Antibody Fv variants against an Enterococcus FeS cluster biogenesis domain-containing protein

The target is an FeS cluster biogenesis domain-containing protein from Enterococcus: MKLTLTPEAIEKLQTKMQKGDYILLDYEDATGPFVDSAASCQLYPSFRFLFVPGDFDQEKLAVYDHVHETPLGKVYMKSRSEMLLDEDVRVVVEPVYHALQLRSDSGILANNIEVRRINPADYEGKTNTTPGTC

The starting Fv, numbered sequentially along each chain: VH: QVQLVQSGAEVKKPGASVKVSCKASGYTFTNSYIHWVRQAPGQGLEWMGYILPKSGDTKYAQNFQDRVTMTRDTSISTAYMELSRLRSDDTAVYYCARVGLRFTSHPRLDYWGQGTTVTVSS VL: DIVMSQSPSSLSASVGDRVTITCKSSQSLFYSYYMKNFLAWYQQKPGKSPKLLIYWASSRQSGVPDRFSGSGSGTDFTLTISSLQPEDFATYYCQQTYILITFGQGTKLEIK

Predicted structure:
């Protein structure tokens, strides 16, 4: 899989990140350290960008096991989630609401991509979740 | 124009299985989810589960988990629902319906098939 | 599981009446990031498949007449038909998509 960010997408993402953050393109499949209870039981997992402070517990991030080099920096993904995408994926900003989209030759894959910076305190003392814990 | 066309009516005996097909046209089949919903005579809508055609991944409602199998054939843009160990209370109209985006935080069933009547009688 | 309860189970009304149908969920359907309630309304006429009317509790699906409106938040939701027409004879279902999918039991609307 090849991941491309448009200049507009880079600019939008940069407004939300801080120096030293890890950048995750996270598939909300109820795995890993950032599972909200609603997300773990949602019918349709989707993609979101997460910015994680650089001092976050590295062992908890091990599920993000594939990296893409981008002008924004390294973008980490769960390699299993890439199987659901297409060979060439673009992150773009749509012109009406200025929301992030994933696109490919198949068209729009995901709308309204959430962008969130992780507060480590919200996940203090939590362990990684695996599928089926709902 | 988006269209979902289902297979014809079925009459089955208790203990048998039924397989209903749902052929999609007018959109990219792998950029969607296909849901199955049934409706017993005079009753409301009951969600059975879904399939994601891109991967074949499924999720089933708890009360169907041990009897339902949902599959697809992406080469002919068709989804299937098979219900086994049929009982008389499985007599219903079975609908397929789509969600027209591969990844969404809020699914909506915007297009529905015409329904397939399955009658289970001894 | 989220239980969806509709009220009333049936009603009769005259052409031109304002009609309200309520739907109550056992849990909040509000998702704060999107500022949306994961609640939809469907219309089903006899012998036909369901038709989507309203999504996100209050957004009208394309092609749906503006006499249909949805309101409410959290656990309490309402479908309103501002001036009932003869073609509105149908059964109406609410649906949550917050955790899996659950339909309400339906409200049958009969026109006198």
């Amino acid at each position: 899989m090849k991941l491309t960010l448009t200049p507009e997408a880079i600019e939008k993402l940069q407004t939300k990140m801080q120096k030293g953050d890890y950048i995750l393109l996270d598939y909300e499949d109820a795995t890993g350290p950032f599972v909200d209870s609603a997300a773990s039981c949602q019918l349709y997992p989707s993609f979101r960008f997460l910015f994680v402070p650089g001092d976050f517990d590295q062992e908890k991030l091990a599920v993000y096991d594939h990296v893409h080099e981008t002008p924004l920096g390294k973008v980490y993904m769960k390699s299993r989630s890439e199987m659901l995408l297409d060979e060439d994926v673009r992150v773009v900003v749509e012109p009406v609401y200025h929301a992030l989209q994933l696109r490919s030759d198949s068209g729009i894959l995901a709308n309204n991509i959430e962008v969130r910076r992780i507060n480590p305190a919200d996940y203090e003392g939590k362990t990684n979740t695996t599928p089926g814990t709902c | 124009q988006v269209q979902l066309v289902q297979s014809g009516a079925e009459v089955k005996k208790p203990g048998a299985s039924v397989k209903v097909s749902c052929k999609a046209s007018g959109y990219t089949f792998t950029n969607s989810y296909i849901h199955w919903v049934r409706q017993a005579p005079g009753q409301g809508l009951e969600w059975m589960g879904y399939i994601l055609p891109k991967s074949g991944d499924t999720k089933y409602a708890q009360n169907f988990q041990d009897r339902v199998t949902m599959t697809r054939d992406t080469s002919i843009s068709t989804a299937y629902m098979e219900l086994s160990r049929l009982r008389s209370d499985d007599t219903a109209v079975y609908y397929c319906a789509r969600v027209g985006l591969r990844f969404t935080s809020h699914p909506r069933l915007d297009y529905w098939g015409q329904g397939t009547t399955v009658t289970v009688s001894s | 599981d989220i239980v969806m309860s509709q009220s009333p189970s049936s009603l009769s009304a005259s052409v031109g009446d304002r009609v309200t149908i309520t739907c109550k969920s056992s849990q909040s359907l509000f998702y704060s990031y999107y500022m949306k309630n994961f609640l939809a309304w469907y219309q089903q006429k006899p012998g036909k498949s369901p038709k989507l009317l309203i999504y996100w509790a209050s957004s009208r699906q394309s092609g749906v007449p503006d006499r249909f409106s949805g309101s409410g938040s959290g656990t309490d939701f309402t479908l309103t038909i501002s001036s009932l027409q003869p073609e509105d004879f149908a059964t109406y279902y609410c649906q949550q998509t917050y955790i899996l999918i659950t339909f309400g039991q339906g409200t049958k609307l009969e026109i006198k």

All structures and effects here are computed, so each outcome comes from a prediction and not from an assay.

The first candidate models VH L101I, which appears to enhance predicted binding. In CDR-H3, the leucine rests against target I108 and N111, while isoleucine keeps both and also reaches target L109 and A110. Branching closer to the backbone probably fits this stretch of target loop better. This becomes the best design so far.

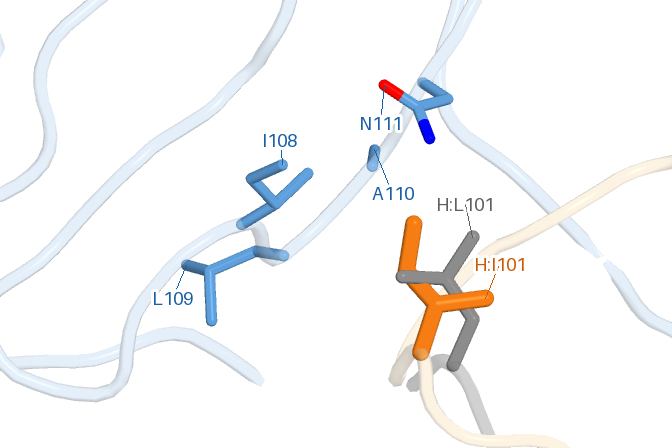
VH L101I beside target I108, L109, A110 and N111, with the old side chain gray, the new one orange and target residues blue. Dashes in these pictures mark polar contacts in a single prediction; the text counts only contacts that most of the models share.

The sequence containing VH S55L is predicted to bind about as tightly as the best design so far. The CDR-H2 serine only grazes target L84, whereas leucine lies against target M83 and L84, both helical. The hydrophobic match brings no net benefit, and VH N31 meanwhile trades a hydrogen bond to the target I108 backbone for one to target S106. Serine stays.

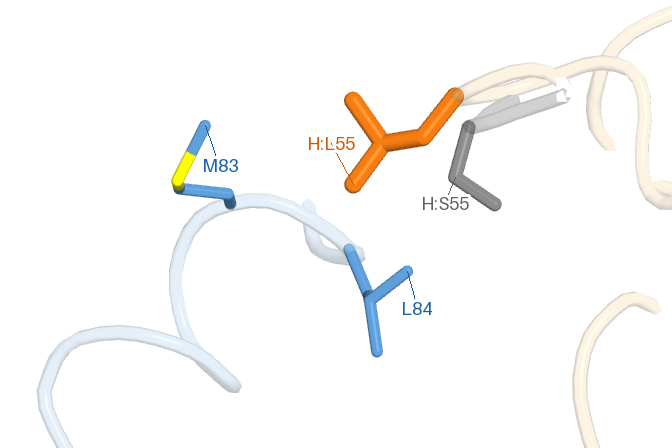
VH S55L with target M83 and L84.

For VH N31L, the predicted consequence is a loss of binding. This CDR-H1 asparagine hydrogen-bonds to the backbone of target S106 and I108. Leucine can lean on target S106 and G107 but has no polar group to replace those bonds, which likely explains the drop. The contact between VH K54 and target L84 also goes.

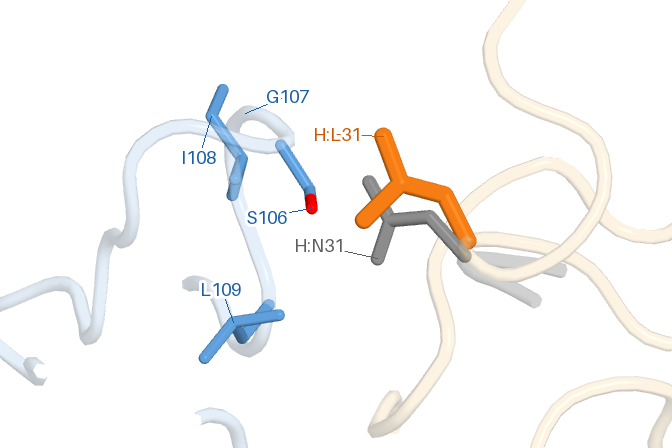
VH N31L with target S106, G107, I108 and L109.

VH Y33R greatly weakens predicted binding. The CDR-H1 tyrosine sits against target Y44, and with arginine there the complex cannot be modeled reliably, so there are no new contacts to read. My inference is that a flexible, charged side chain is a poor substitute for ring-against-ring packing.

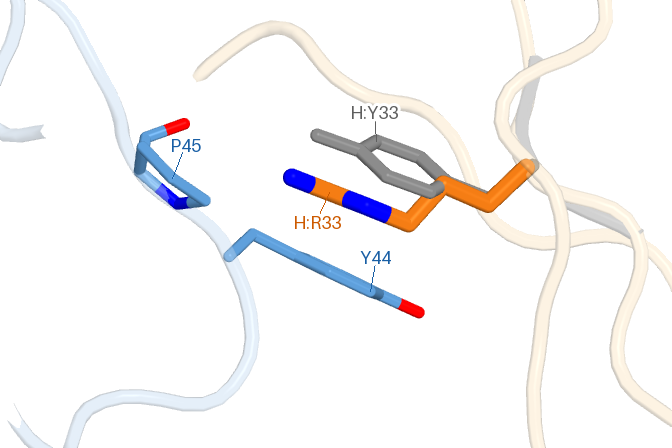
VH Y33R laid onto the earlier design's pose, with target Y44 and P45.

Predicted binding strength for the VH V99T variant is far lower than for the best design so far. This CDR-H3 valine also touches target Y44, and again the variant has no trustworthy placement. Threonine is nearly the same shape, so the likely problem is a hydroxyl where a methyl used to sit in nonpolar surroundings.

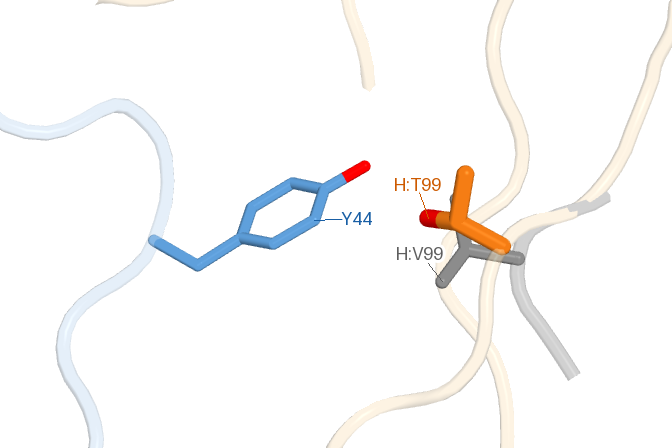
VH V99T laid onto the earlier design's pose, with target Y44.

As for VH D57E, it leaves predicted affinity about as is. Neither acid makes a lasting contact from this CDR-H2 position, which fits the indifference to chain length. Elsewhere, VH R102 gains a hydrogen bond to target S106, while VL Y33 and Y34 lose theirs to the target backbone. The swap is not kept.

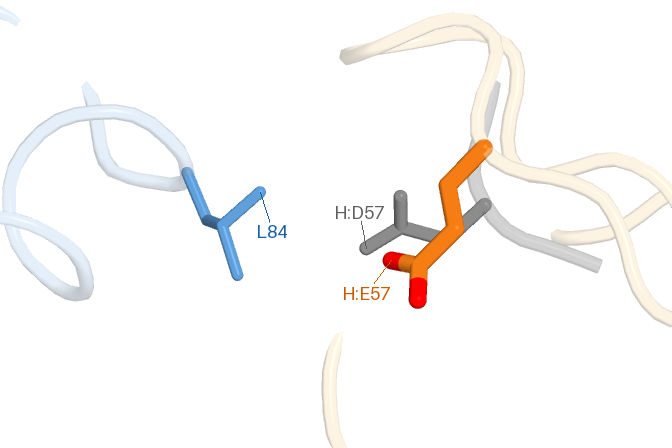
VH D57E with target L84.

Modeled next is VH N31R, and it appears to impair predicted binding severely. No dependable complex emerges. As with leucine, the small amide that bonded to the backbone of target S106 and I108 is gone, and arginine, though a good hydrogen-bond donor, is probably too long to take its place.

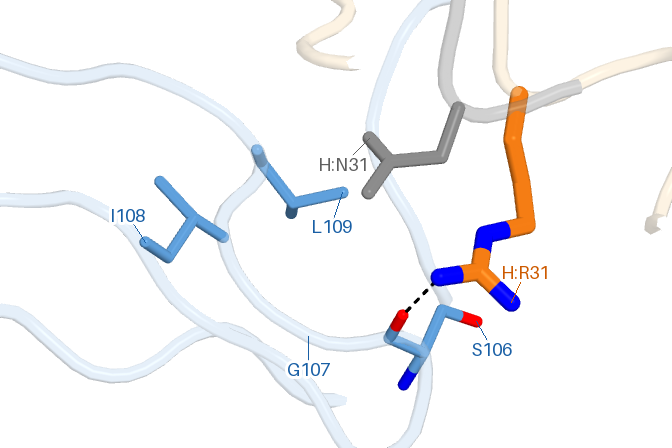
VH N31R with target S106, G107, I108 and L109.

The sequence containing VL Y33N is predicted to bind more tightly. The CDR-L1 tyrosine lies on target E114 and hydrogen-bonds to the target V115 backbone, whereas asparagine bonds to target D36. Its neighbors change partners too: VL Y31 picks up target A38 and A39, and VL Y34 leaves target N112 for a hydrogen bond to target E28. The smaller residue may let the whole loop settle on a different patch. This is now the best design so far, with VH L101I retained.

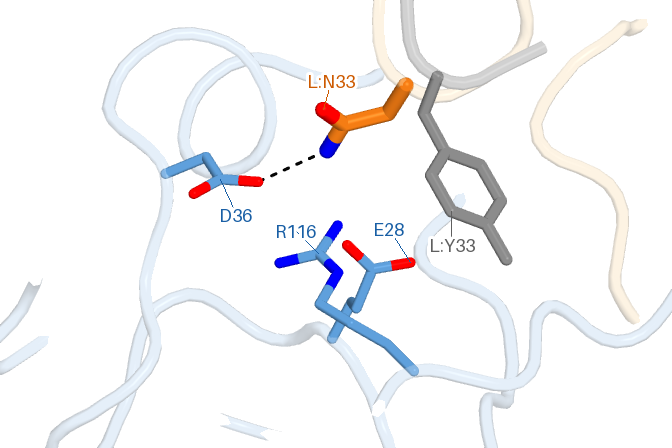
VL Y33N with target E28, D36 and R116, the old binder laid onto the new pose.

For VH N31S, VH F103R and VL N33Y together, the predicted consequence is a large loss, with no reliable structure to inspect. VH F103 in CDR-H3 normally occupies a largely hydrophobic pocket that includes target Y27, F47, L84, L85 and L109, where a charge should be costly. That makes it a suspect, but the other swaps replace hydrogen-bonding asparagines, so the blame cannot be assigned.

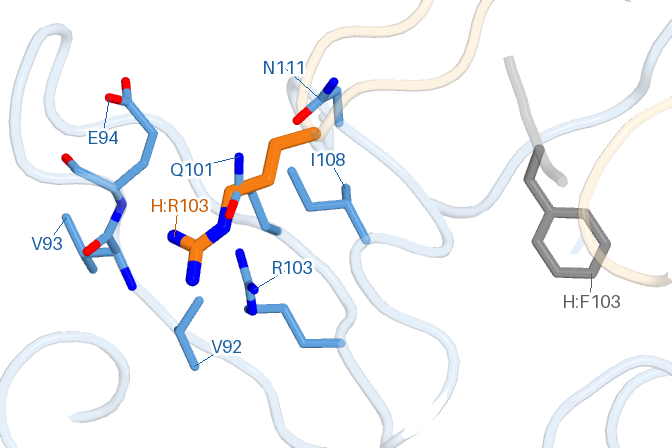
VH F103R laid onto the earlier design's pose, with target V92, V93, E94, Q101, R103, I108 and N111.

VH S105Q weakens predicted binding. The CDR-H3 serine just brushes target Q42, Y44 and S46, and glutamine finds no stable partner. The binder shifts, gaining contacts at target R80 and M83 but losing the salt bridge from VH K54 to target D86. This position may need to be small for the rest to seat properly.

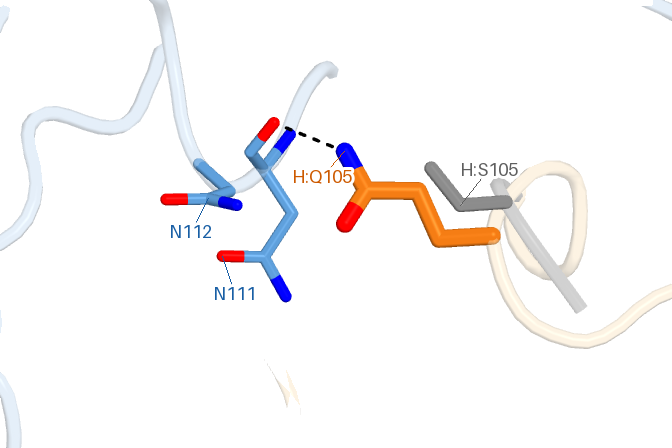
VH S105Q with target N111 and N112, the old binder laid onto the new pose.

Predicted binding strength for VH S55L, now alongside VL N33, is lower than for the best design so far. Leucine again covers target M83 and L84, where serine hardly reaches, and nothing else changes. The contacts do not explain why a previously neutral swap hurts here.

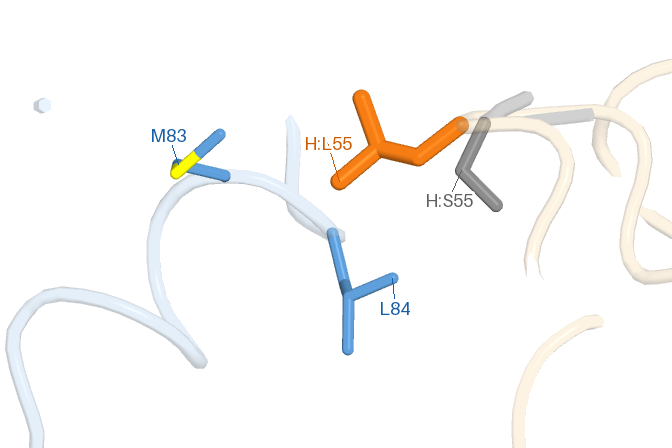
VH S55L beside target M83 and L84.

The combination of VL Y31N, N33Y and Y98K leaves predicted affinity roughly as is. VL position 31 loses its hold on target A38 and A39, the restored VL Y33 returns to target E114 and V115, and VL position 98 in CDR-L3 gives up only faint contacts. VH T104 and H106 engage target N111 and N112, respectively, while VH F103 loses some packing. Gains and losses may cancel, and none of these swaps is carried forward.

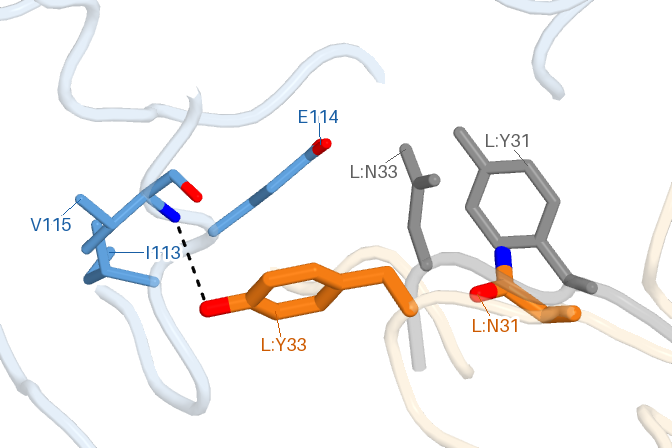
VL N33Y and Y31N with target I113, E114 and V115, the old binder laid onto the new pose.

What is modeled in this case is VH F103Y, and it appears to impair predicted binding. The ring keeps target Y27, F47, L84 and L85, and the new hydroxyl bonds to the target L84 backbone. However, packing against target S46, L109 and A110 is lost, although the backbone-to-backbone bond with target L109 survives. Accommodating the hydroxyl probably costs more than its hydrogen bond returns.

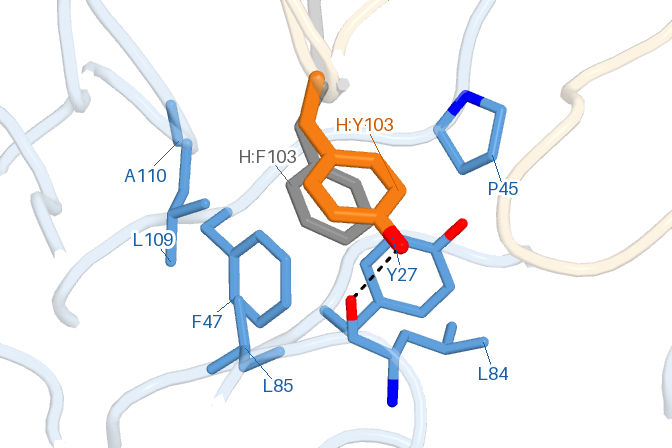
VH F103Y among target Y27, P45, F47, L84, L85, L109 and A110.

The sequence containing VH S55L, I101L and T104P is predicted to bind more tightly. VH L55 covers target M83 and L84, VH L101 returns to touching target I108 and N111, and VH P104 sits against target Y44 as threonine did. VH F103 now reaches target L102 and VH K59 bonds to the target Q42 backbone, while VH V99 loses contact with target Y44. Proline might stiffen CDR-H3 in a useful shape, a tempting reading since neither leucine was favored in earlier comparisons, but no candidate isolates it. All three swaps enter the best design so far.

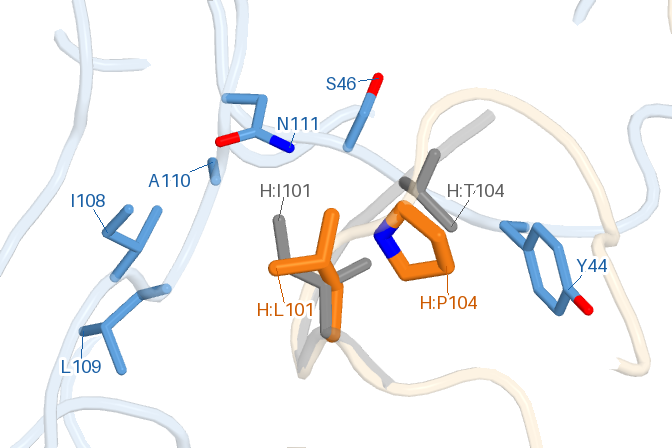
VH I101L and T104P with target Y44, S46, I108, L109, A110 and N111.

For VH R102K, VH P104H and VL Y34F, the predicted consequence is a large loss. VH R102 forms a salt bridge with target D86, bonds to the target L84 backbone and lies against target L109. Lysine keeps the charge but holds none of these, perhaps because it lacks arginine's broad array of donors. VH H104 engages target I108 instead of Y44, and VL position 34 stays marginal. Either CDR-H3 swap could plausibly do harm, but the three effects cannot be separated.

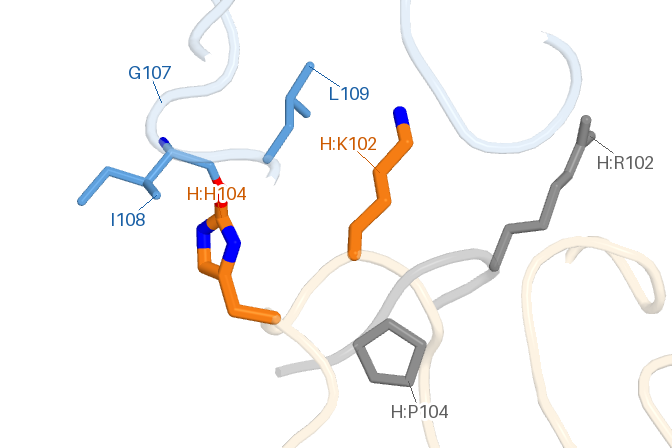
VH R102K and P104H with target G107, I108 and L109, the old binder laid onto the new pose.

Together, VH N31I, L55F and L101S weaken predicted binding. Isoleucine forfeits the hydrogen bonds to target S106, and serine gives up the packing on target I108 and N111. Phenylalanine keeps target M83 and L84 and adds target R80, but the salt bridge from VH K54 to target D86 disappears. The losses presumably outweigh the added surface, though no single swap can be blamed.

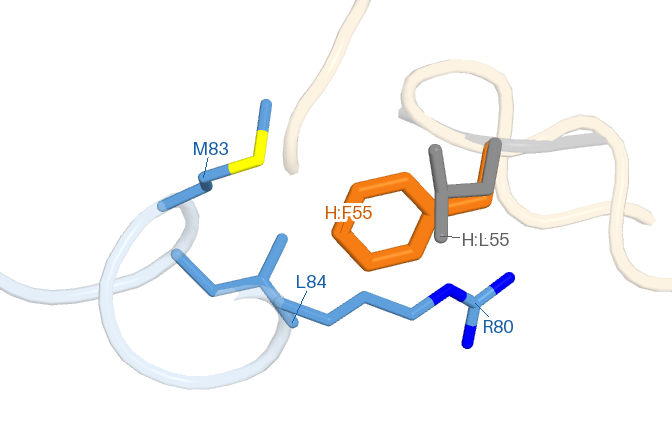
VH L55F with target R80, M83 and L84, the old binder laid onto the new pose.

The best design overall differs from the start by VH S55L, VH T104P and VL Y33N, with VH position 101 back at leucine, and its predicted binding is far better than the starting Fv's.

Its sequence is: VH: QVQLVQSGAEVKKPGASVKVSCKASGYTFTNSYIHWVRQAPGQGLEWMGYILPKLGDTKYAQNFQDRVTMTRDTSISTAYMELSRLRSDDTAVYYCARVGLRFPSHPRLDYWGQGTTVTVSS VL: DIVMSQSPSSLSASVGDRVTITCKSSQSLFYSNYMKNFLAWYQQKPGKSPKLLIYWASSRQSGVPDRFSGSGSGTDFTLTISSLQPEDFATYYCQQTYILITFGQGTKLEIK

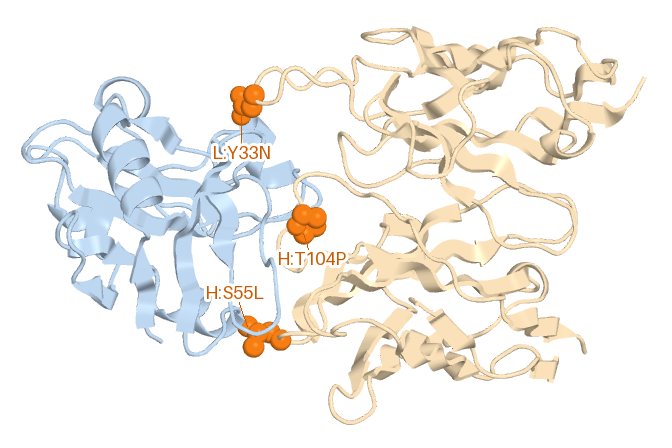
The whole final complex, with the target pale blue, the binder pale orange and side chains that differ from the start as orange spheres.

The predictions favor a binder that surrounds target L43 and Y44 with aromatic and nonpolar side chains, here VH Y33, H35, W47, Y50, P104 and P107 plus VL I101, with valine kept at VH 99. They favor phenylalanine at VH 103 in the pocket around target Y27, F47, L84, L85 and L109, and a branched hydrophobic residue at VH 101 against target I108. Around that core, the preferred polar anchors are asparagine at VH 31 for the target S106 loop, and VH R102 and K54 for target D86.

At the edges, the predictions favor a small serine at VH 105 and asparagine at VL 33, although the latter has no steady contact in the final model. Leucine at VH 55 and proline at VH 104 are supported only as part of a combination. They argue against arginine at VH 33, a hydroxyl added at VH 99 or 103, and hydrophobic or long replacements for VH N31. Even swaps that look conservative can cost predicted binding in this core, and extra contacts alone do not guarantee a gain.